A helical minibinder against an S4-like RNA-binding protein

A tryptophan on a strand, the only one in the target chain, marks the binding site on this S4-like RNA-binding protein from Mycoplasmatota. Around it lie acidic and basic side chains, loop tyrosines and a pair of helical glycines. All structures and outcomes described here come from computation, and none has been measured.

The target, which may be one domain of the full protein, is: MEIEIYDDWIKVSQFLKKIGVTETGGKAKFFVTSHKILINGQPATGRNSKIRIGDTVWVDDNLYKIVAKKIPY

The starting 89-residue minibinder is: MSPELIRLIRRVIRLLRRFARLSRDPNLTEDQAEFLFRRTYRGIQDLSEAADSAPEAIYDRVEALADRFVERLERINREAAARKAALQQ

Structure prediction before any mutation:
Amino acid sequence: MEIEIYDDWIKVSQFLKKIGVTETGGKAKFFVTSHKILINGQPATGRNSKIRIGDTVWVDDNLYKIVAKKIPY
Amino acid sequence: MSPELIRLIRRVIRLLRRFARLSRDPNLTEDQAEFLFRRTYRGIQDLSEAADSAPEAIYDRVEALADRFVERLERINREAAARKAALQQ
Repeated sequence: MEIEIYDDWIKVSQFLKKIGVTETGGKAKFFVTSHKILINGQPATGRNSKIRIGDTVWVDDNLYKIVAKKIPY
Repeated sequence: MSPELIRLIRRVIRLLRRFARLSRDPNLTEDQAEFLFRRTYRGIQDLSEAADSAPEAIYDRVEALADRFVERLERINREAAARKAALQQ
């Protein structure tokens, strides 16, 4: 599944809220320690880990691809 | 709340005020708009990172601010797309 972000990166805490598996950034702290999160095959180290454009992210059994979103003006 | 965190909050407030003022400029180019957004959003992200060691309620509030800022951009995107679609008719 493709996930669009506006900057060069998004934090794990914000990504987890964006895909709907957490409600708050505070809950992301527990989620990261109790679930499988891989960024390009490397385990996320915490809720402030950065996910960059082009990264492949694995959250438990779900696969996500991170893509750029343009700002319309 | 720590003095460091208060300073970063004040910086974010200034960035948000600048964004609100400049985003209404009819002469704003796409590059200027992208720079303005990224600078403001990264300011909020720096605050969120600094808030990691603060009480969870503070972290949650800063992360909610990031969400609201993105939601505003999403609304702008939707309105721009609708305007473009209307011009094709």

The binder meets the target with its second and third helices. Each candidate makes substitutions in the working design, which is the best so far and initially the starting sequence.

P55A/Y59E is predicted to weaken binding greatly. The binder's loop residue P55 has no steady target contact, but Y59 on helix 3 hydrogen-bonds to target S13 and N48 and rests against G25 and R47. The candidate cannot be placed reliably on the target, so its contacts are unknown. Losing the tyrosine is a plausible cause, though losing the proline could also loosen the loop.

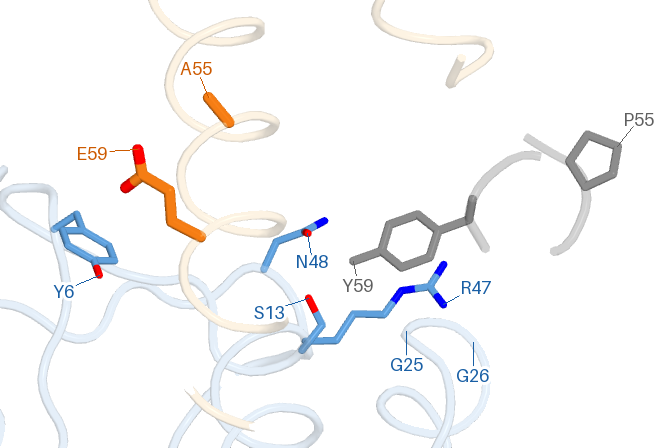
Y59E and P55A are laid onto the earlier pose near target S13, G25, R47 and N48, with old side chains gray, new ones orange and target residues blue. Dashes in these pictures mark polar contacts in a single prediction; the text counts only contacts that most of the models share.

With Y41V/D52L, predicted affinity decreases sharply. On binder helix 2, Y41 lies against target D7, while D52 pairs with target R47 and hydrogen-bonds to N48. Again no trustworthy pose emerges. Valine has less reach and leucine cannot form a salt bridge, so either could be responsible.

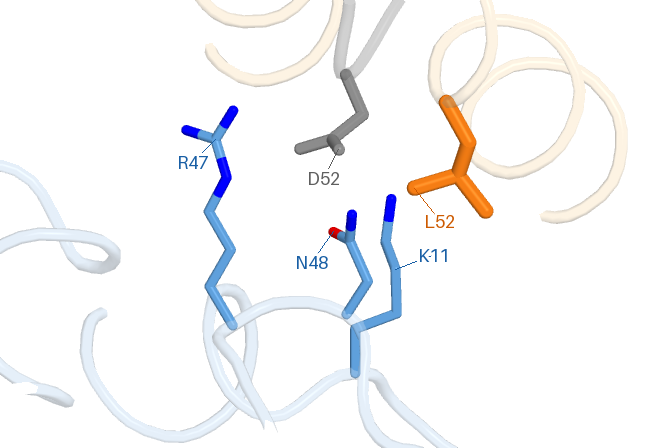
D52L is shown with target K11, R47 and N48.

E30K/L73A is predicted to be tolerated, with no clear change, and is not kept. Binder E30 touches target Y73, whereas the lysine sits near the like charge of target K70. Binder L73 lies against target Y6 and I71, whereas alanine only grazes target P72 and Y73. New contacts, including a salt bridge from binder E49 to target K50, may offset these costs.

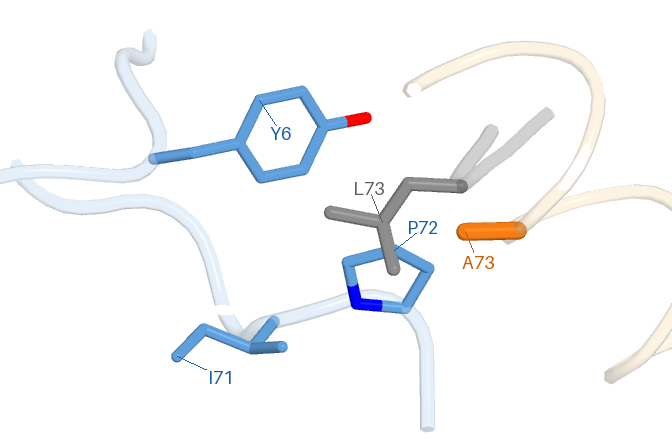
L73A is shown with target Y6, I71 and P72.

Q45W/N77F leaves predicted affinity about level. On helix 2, tryptophan keeps the contact with target W9 but trades glutamine's hydrogen bond to Q14 for packing. On helix 3, phenylalanine extends a contact with target P72 to I71 and Y73. Salt bridges to target D7 and R47 are lost elsewhere, perhaps cancelling the benefit of the added surface. The working design stays.

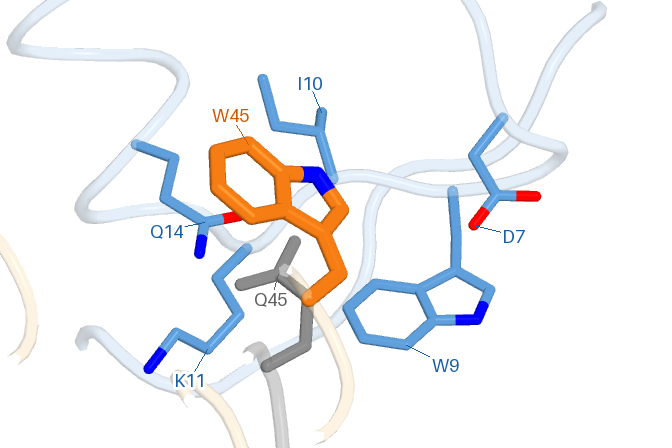
Q45W is shown with target W9, K11 and Q14.

The predicted effect of F37H/Q45F is neutral, and it too is set aside. On helix 2, histidine preserves F37's packing against target Y6 and I71, suggesting that another ring of similar size can fit. Binder F45 spreads over target D7, W9 and I10 but cannot hydrogen-bond to Q14. Neither candidate with an aromatic residue at 45 brings a net gain.

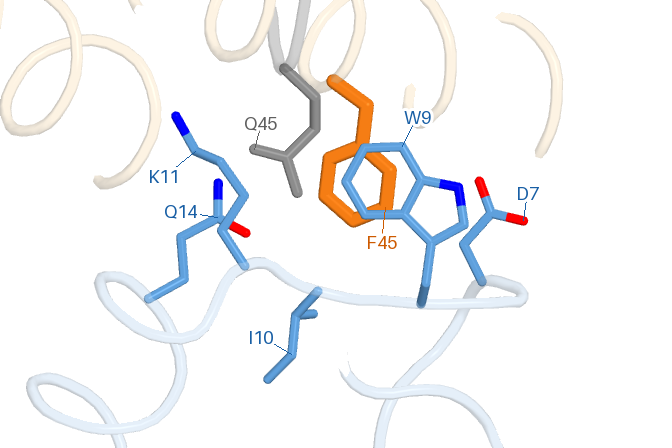
Q45F is shown with target D7, W9, I10 and Q14.

E74Q/K84R is predicted to strengthen binding greatly and becomes the working design. Both positions are on helix 3. Glutamine keeps the hydrogen bond to target Y6 but gives up packing on that ring and the salt bridge to K69. Neither residue at 84 touches the target steadily, so local contacts do not explain the gain. Elsewhere, binder R38 and Q45 gain hydrogen bonds to the backbone of target K69 and W9, respectively, while binder R38 and D52 lose salt bridges, suggesting that the interface settles differently.

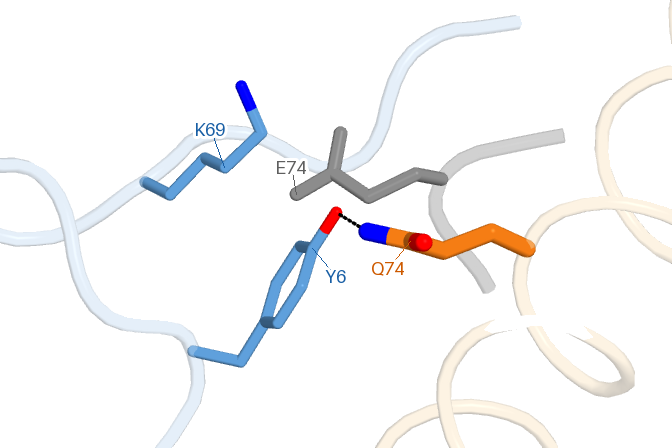
E74Q is shown with target Y6 and K69.

E49D/Y59Q is inferior by the score. On helix 2, aspartate retains E49's packing against target W9 and its salt bridge with K50. Glutamine at 59 keeps the hydrogen bond to target N48 but loses S13, G25 and R47. This points to the missing tyrosine, whose flat ring and hydroxyl offer packing and hydrogen bonding together.

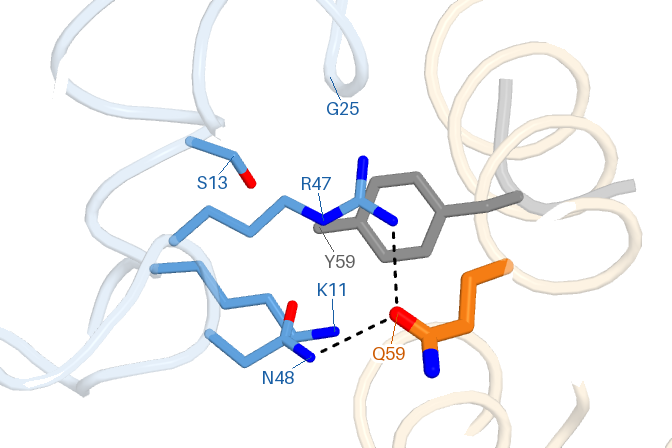
Y59Q is shown with target S13, G25, R47 and N48.

With D60N/Q74E, predicted affinity increases, and both substitutions are carried forward. On helix 3, asparagine keeps aspartate's hydrogen bond to the backbone of target G26. The restored glutamate at 74 still hydrogen-bonds to target Y6 and lies against it again, though the K69 salt bridge does not return. A neutral amide at 60 may cost less to remove from water than a carboxylate, but the two contributions cannot be separated.

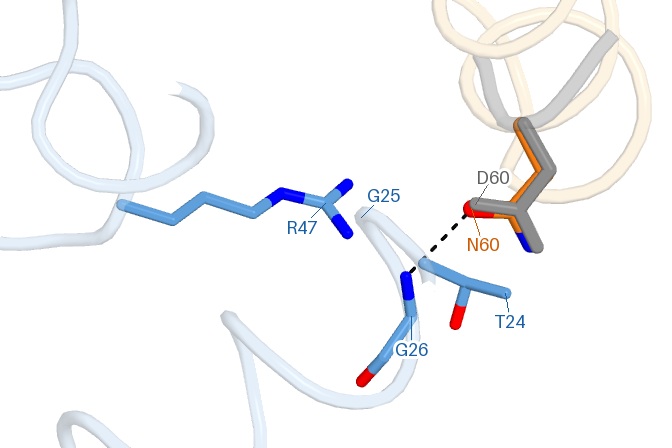
D60N is shown with target T24, G25, G26 and R47.

E56N/E74L is predicted to be damaging. On helix 3, E56's salt bridge with target R47 becomes a hydrogen bond from asparagine. Leucine at 74 still touches target Y6 but cannot hydrogen-bond to it. Each position keeps its partner while giving up a charged or polar interaction, which may account for the decline.

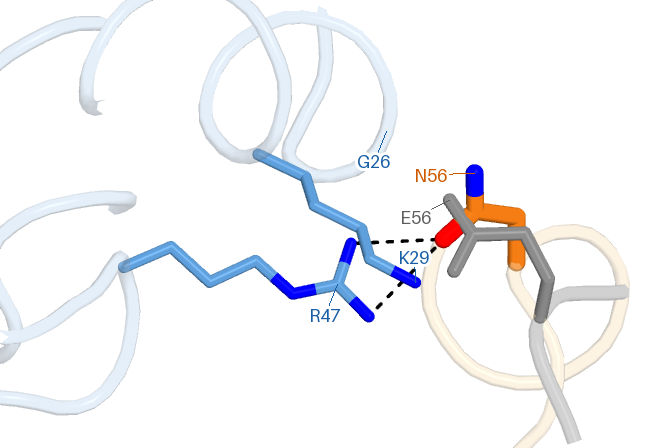
E56N is shown with target G26, K29 and R47.

For E34A/R84K, the predicted effect is strongly negative. Alanine on helix 2 settles against target I71, which E34 only brushes. In the current working design, binder R84 rests on target Y73, and lysine loses that contact. Hydrogen bonds to target Y6, G25 and N48 also disappear. Arginine's flat guanidinium group may suit the ring better, consistent with the earlier gain when it arrived, but neither candidate changes it alone.

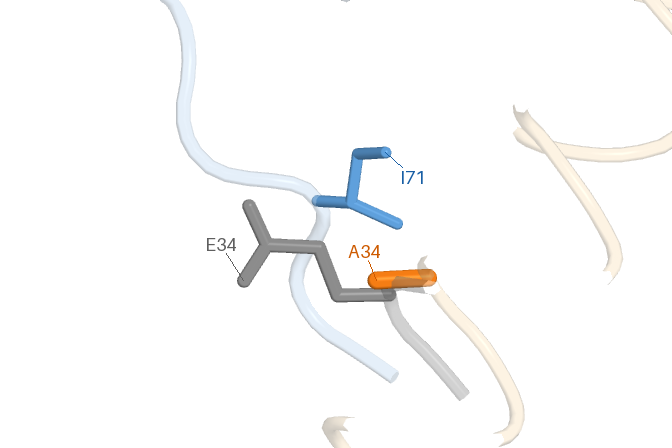
E34A is shown near target I71, with the old binder laid onto the new pose.

R18H/E71A makes no appreciable difference to predicted affinity and is not adopted. Binder positions 18, on helix 1, and 71, on helix 3, have no lasting contact with the target before or after, which probably explains their tolerance.

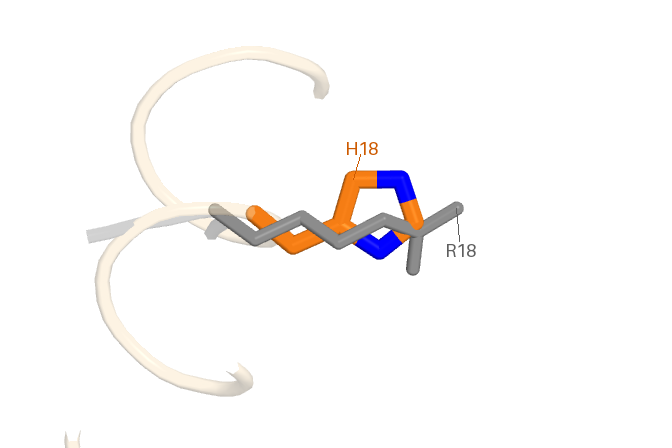
R18H is shown with no target residue near enough to draw.

E49D/Y59E is predicted to weaken binding. Binder D49 again keeps both target partners, W9 and K50. Glutamate at 59 forms a salt bridge with target R47 and hydrogen-bonds to N48, but the bond to S13 and the ring's packing are gone. Neighbouring binder N60 also lets go of target G26. A complementary charge seems a poor replacement for tyrosine's shape, although the shorter acid at 49 may contribute.

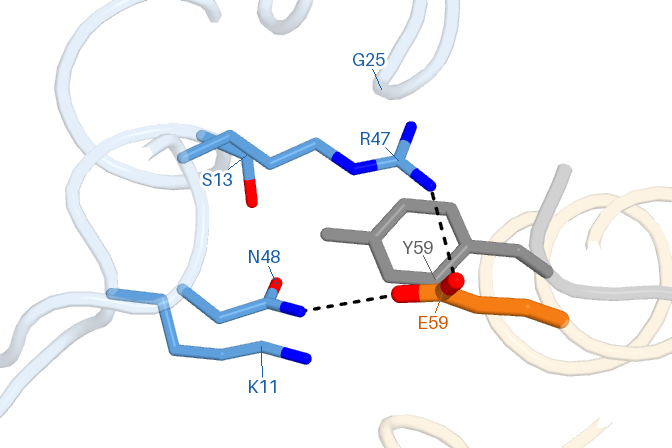
Y59E is shown with target S13, G25, R47 and N48.

F37M/E49I is far inferior by the score. Methionine maintains contact with target Y6 and I71. Isoleucine stays against target W9 but has no charge to pair with K50, and hydrogen bonds to target W9, G25 and N48 are lost elsewhere. The missing salt bridge is a likely contributor, and flexible methionine may also fit less well than a ring.

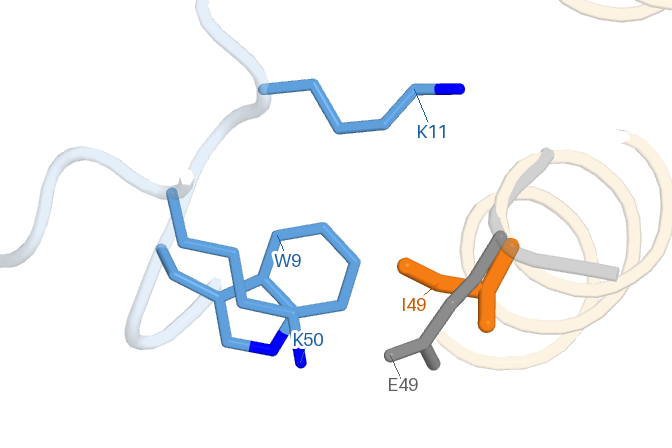
E49I is shown with target W9, K11 and K50.

With F37W/D67E, predicted affinity decreases. Tryptophan still meets target Y6 and I71, and the longer acid on helix 3 still pairs with target K17. However, binder E63 loses its own salt bridge to that lysine, and binder R84 leaves target Y73. The larger side chains may keep their partners at the cost of displacing other contacts.

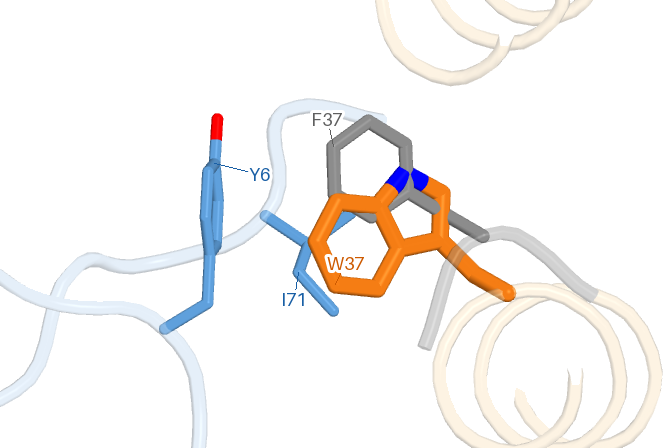
F37W is shown with target Y6 and I71.

E49K/R84I has a negative predicted effect. Lysine at 49 preserves packing against target W9 but forfeits the salt bridge to K50. Isoleucine at 84 loses target Y73, although binder A33 and E34 make new contacts with that tyrosine. The result fits a preference for an acid at 49, arginine at 84, or both.

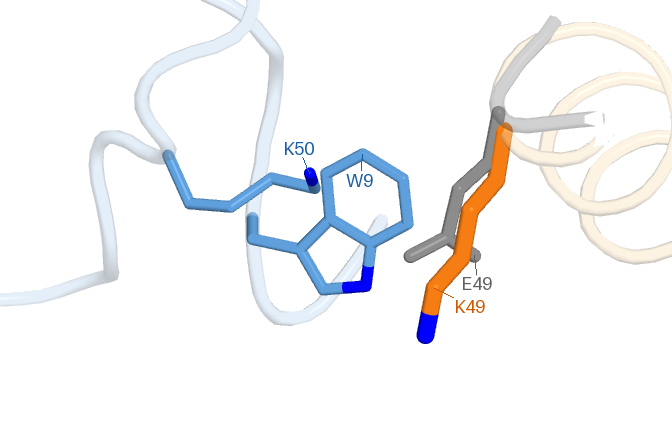
E49K is shown with target W9 and K50.

R42E/A80S is predicted to be damaging. On helix 2, R42 forms a salt bridge with target D7, and glutamate puts a negative charge beside that acid, probably turning attraction into repulsion. On helix 3, serine loses A80's faint contact with target Y73, and binder A33 and R84 also part from that ring.

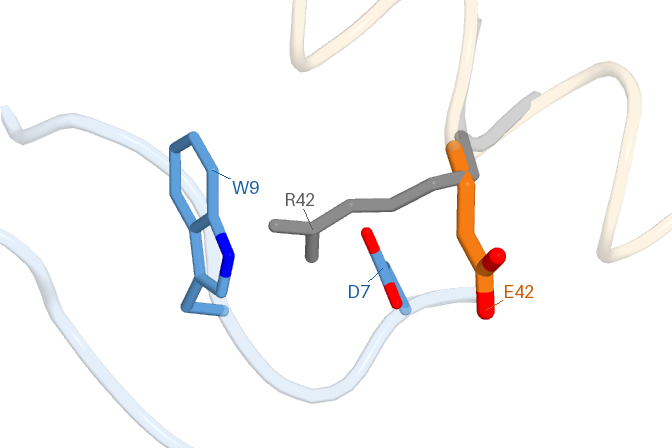
R42E is shown with target D7 and W9.

The best design overall comes from the D60N/Q74E candidate. Because position 74 returns to glutamate, it differs from the start only by D60N/K84R. It is far superior to the start by the score, and its interface is modelled with confidence.

Its sequence is: MSPELIRLIRRVIRLLRRFARLSRDPNLTEDQAEFLFRRTYRGIQDLSEAADSAPEAIYNRVEALADRFVERLERINREAAARRAALQQ

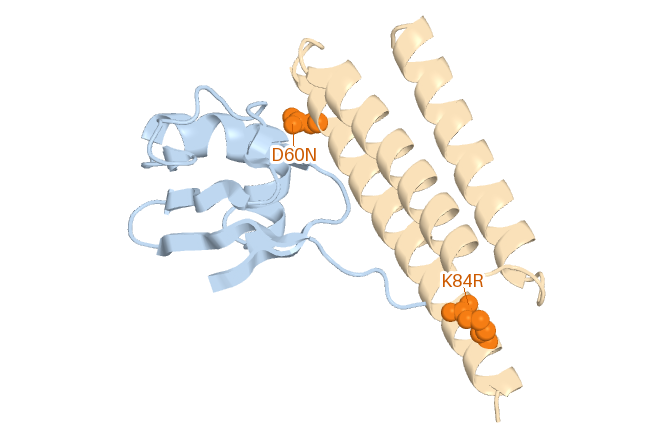
The final complex shows the target in pale blue and the binder in pale orange, with the changed side chains N60 and R84 as orange spheres.

The predictions favor a binder that covers this target's aromatic residues and matches the charges around them, though paired substitutions make each single-position preference an inference. On helix 2, that means a medium-sized ring such as F37 against target Y6 and I71, a positive R42 opposite target D7, and an acidic E49 that lies on target W9 while reaching K50. Binder R38, Y41, Q45, S48 and D52 supply further packing and polar contacts.

On helix 3, they favor tyrosine at 59 among target S13, G25, R47 and N48, with neutral asparagine at 60 by the backbone of target G26. Acids at 56, 63 and 67 answer target R47 and K17, a hydrogen-bonding residue at 74 meets target Y6, and arginine at 84 rests on target Y73. The predictions argue against replacing binder Y59 or R84 and against removing or reversing the paired charges at 42, 49, 52 and 56, and they show no clear reward for extra aromatic bulk at 37, 45 or 77.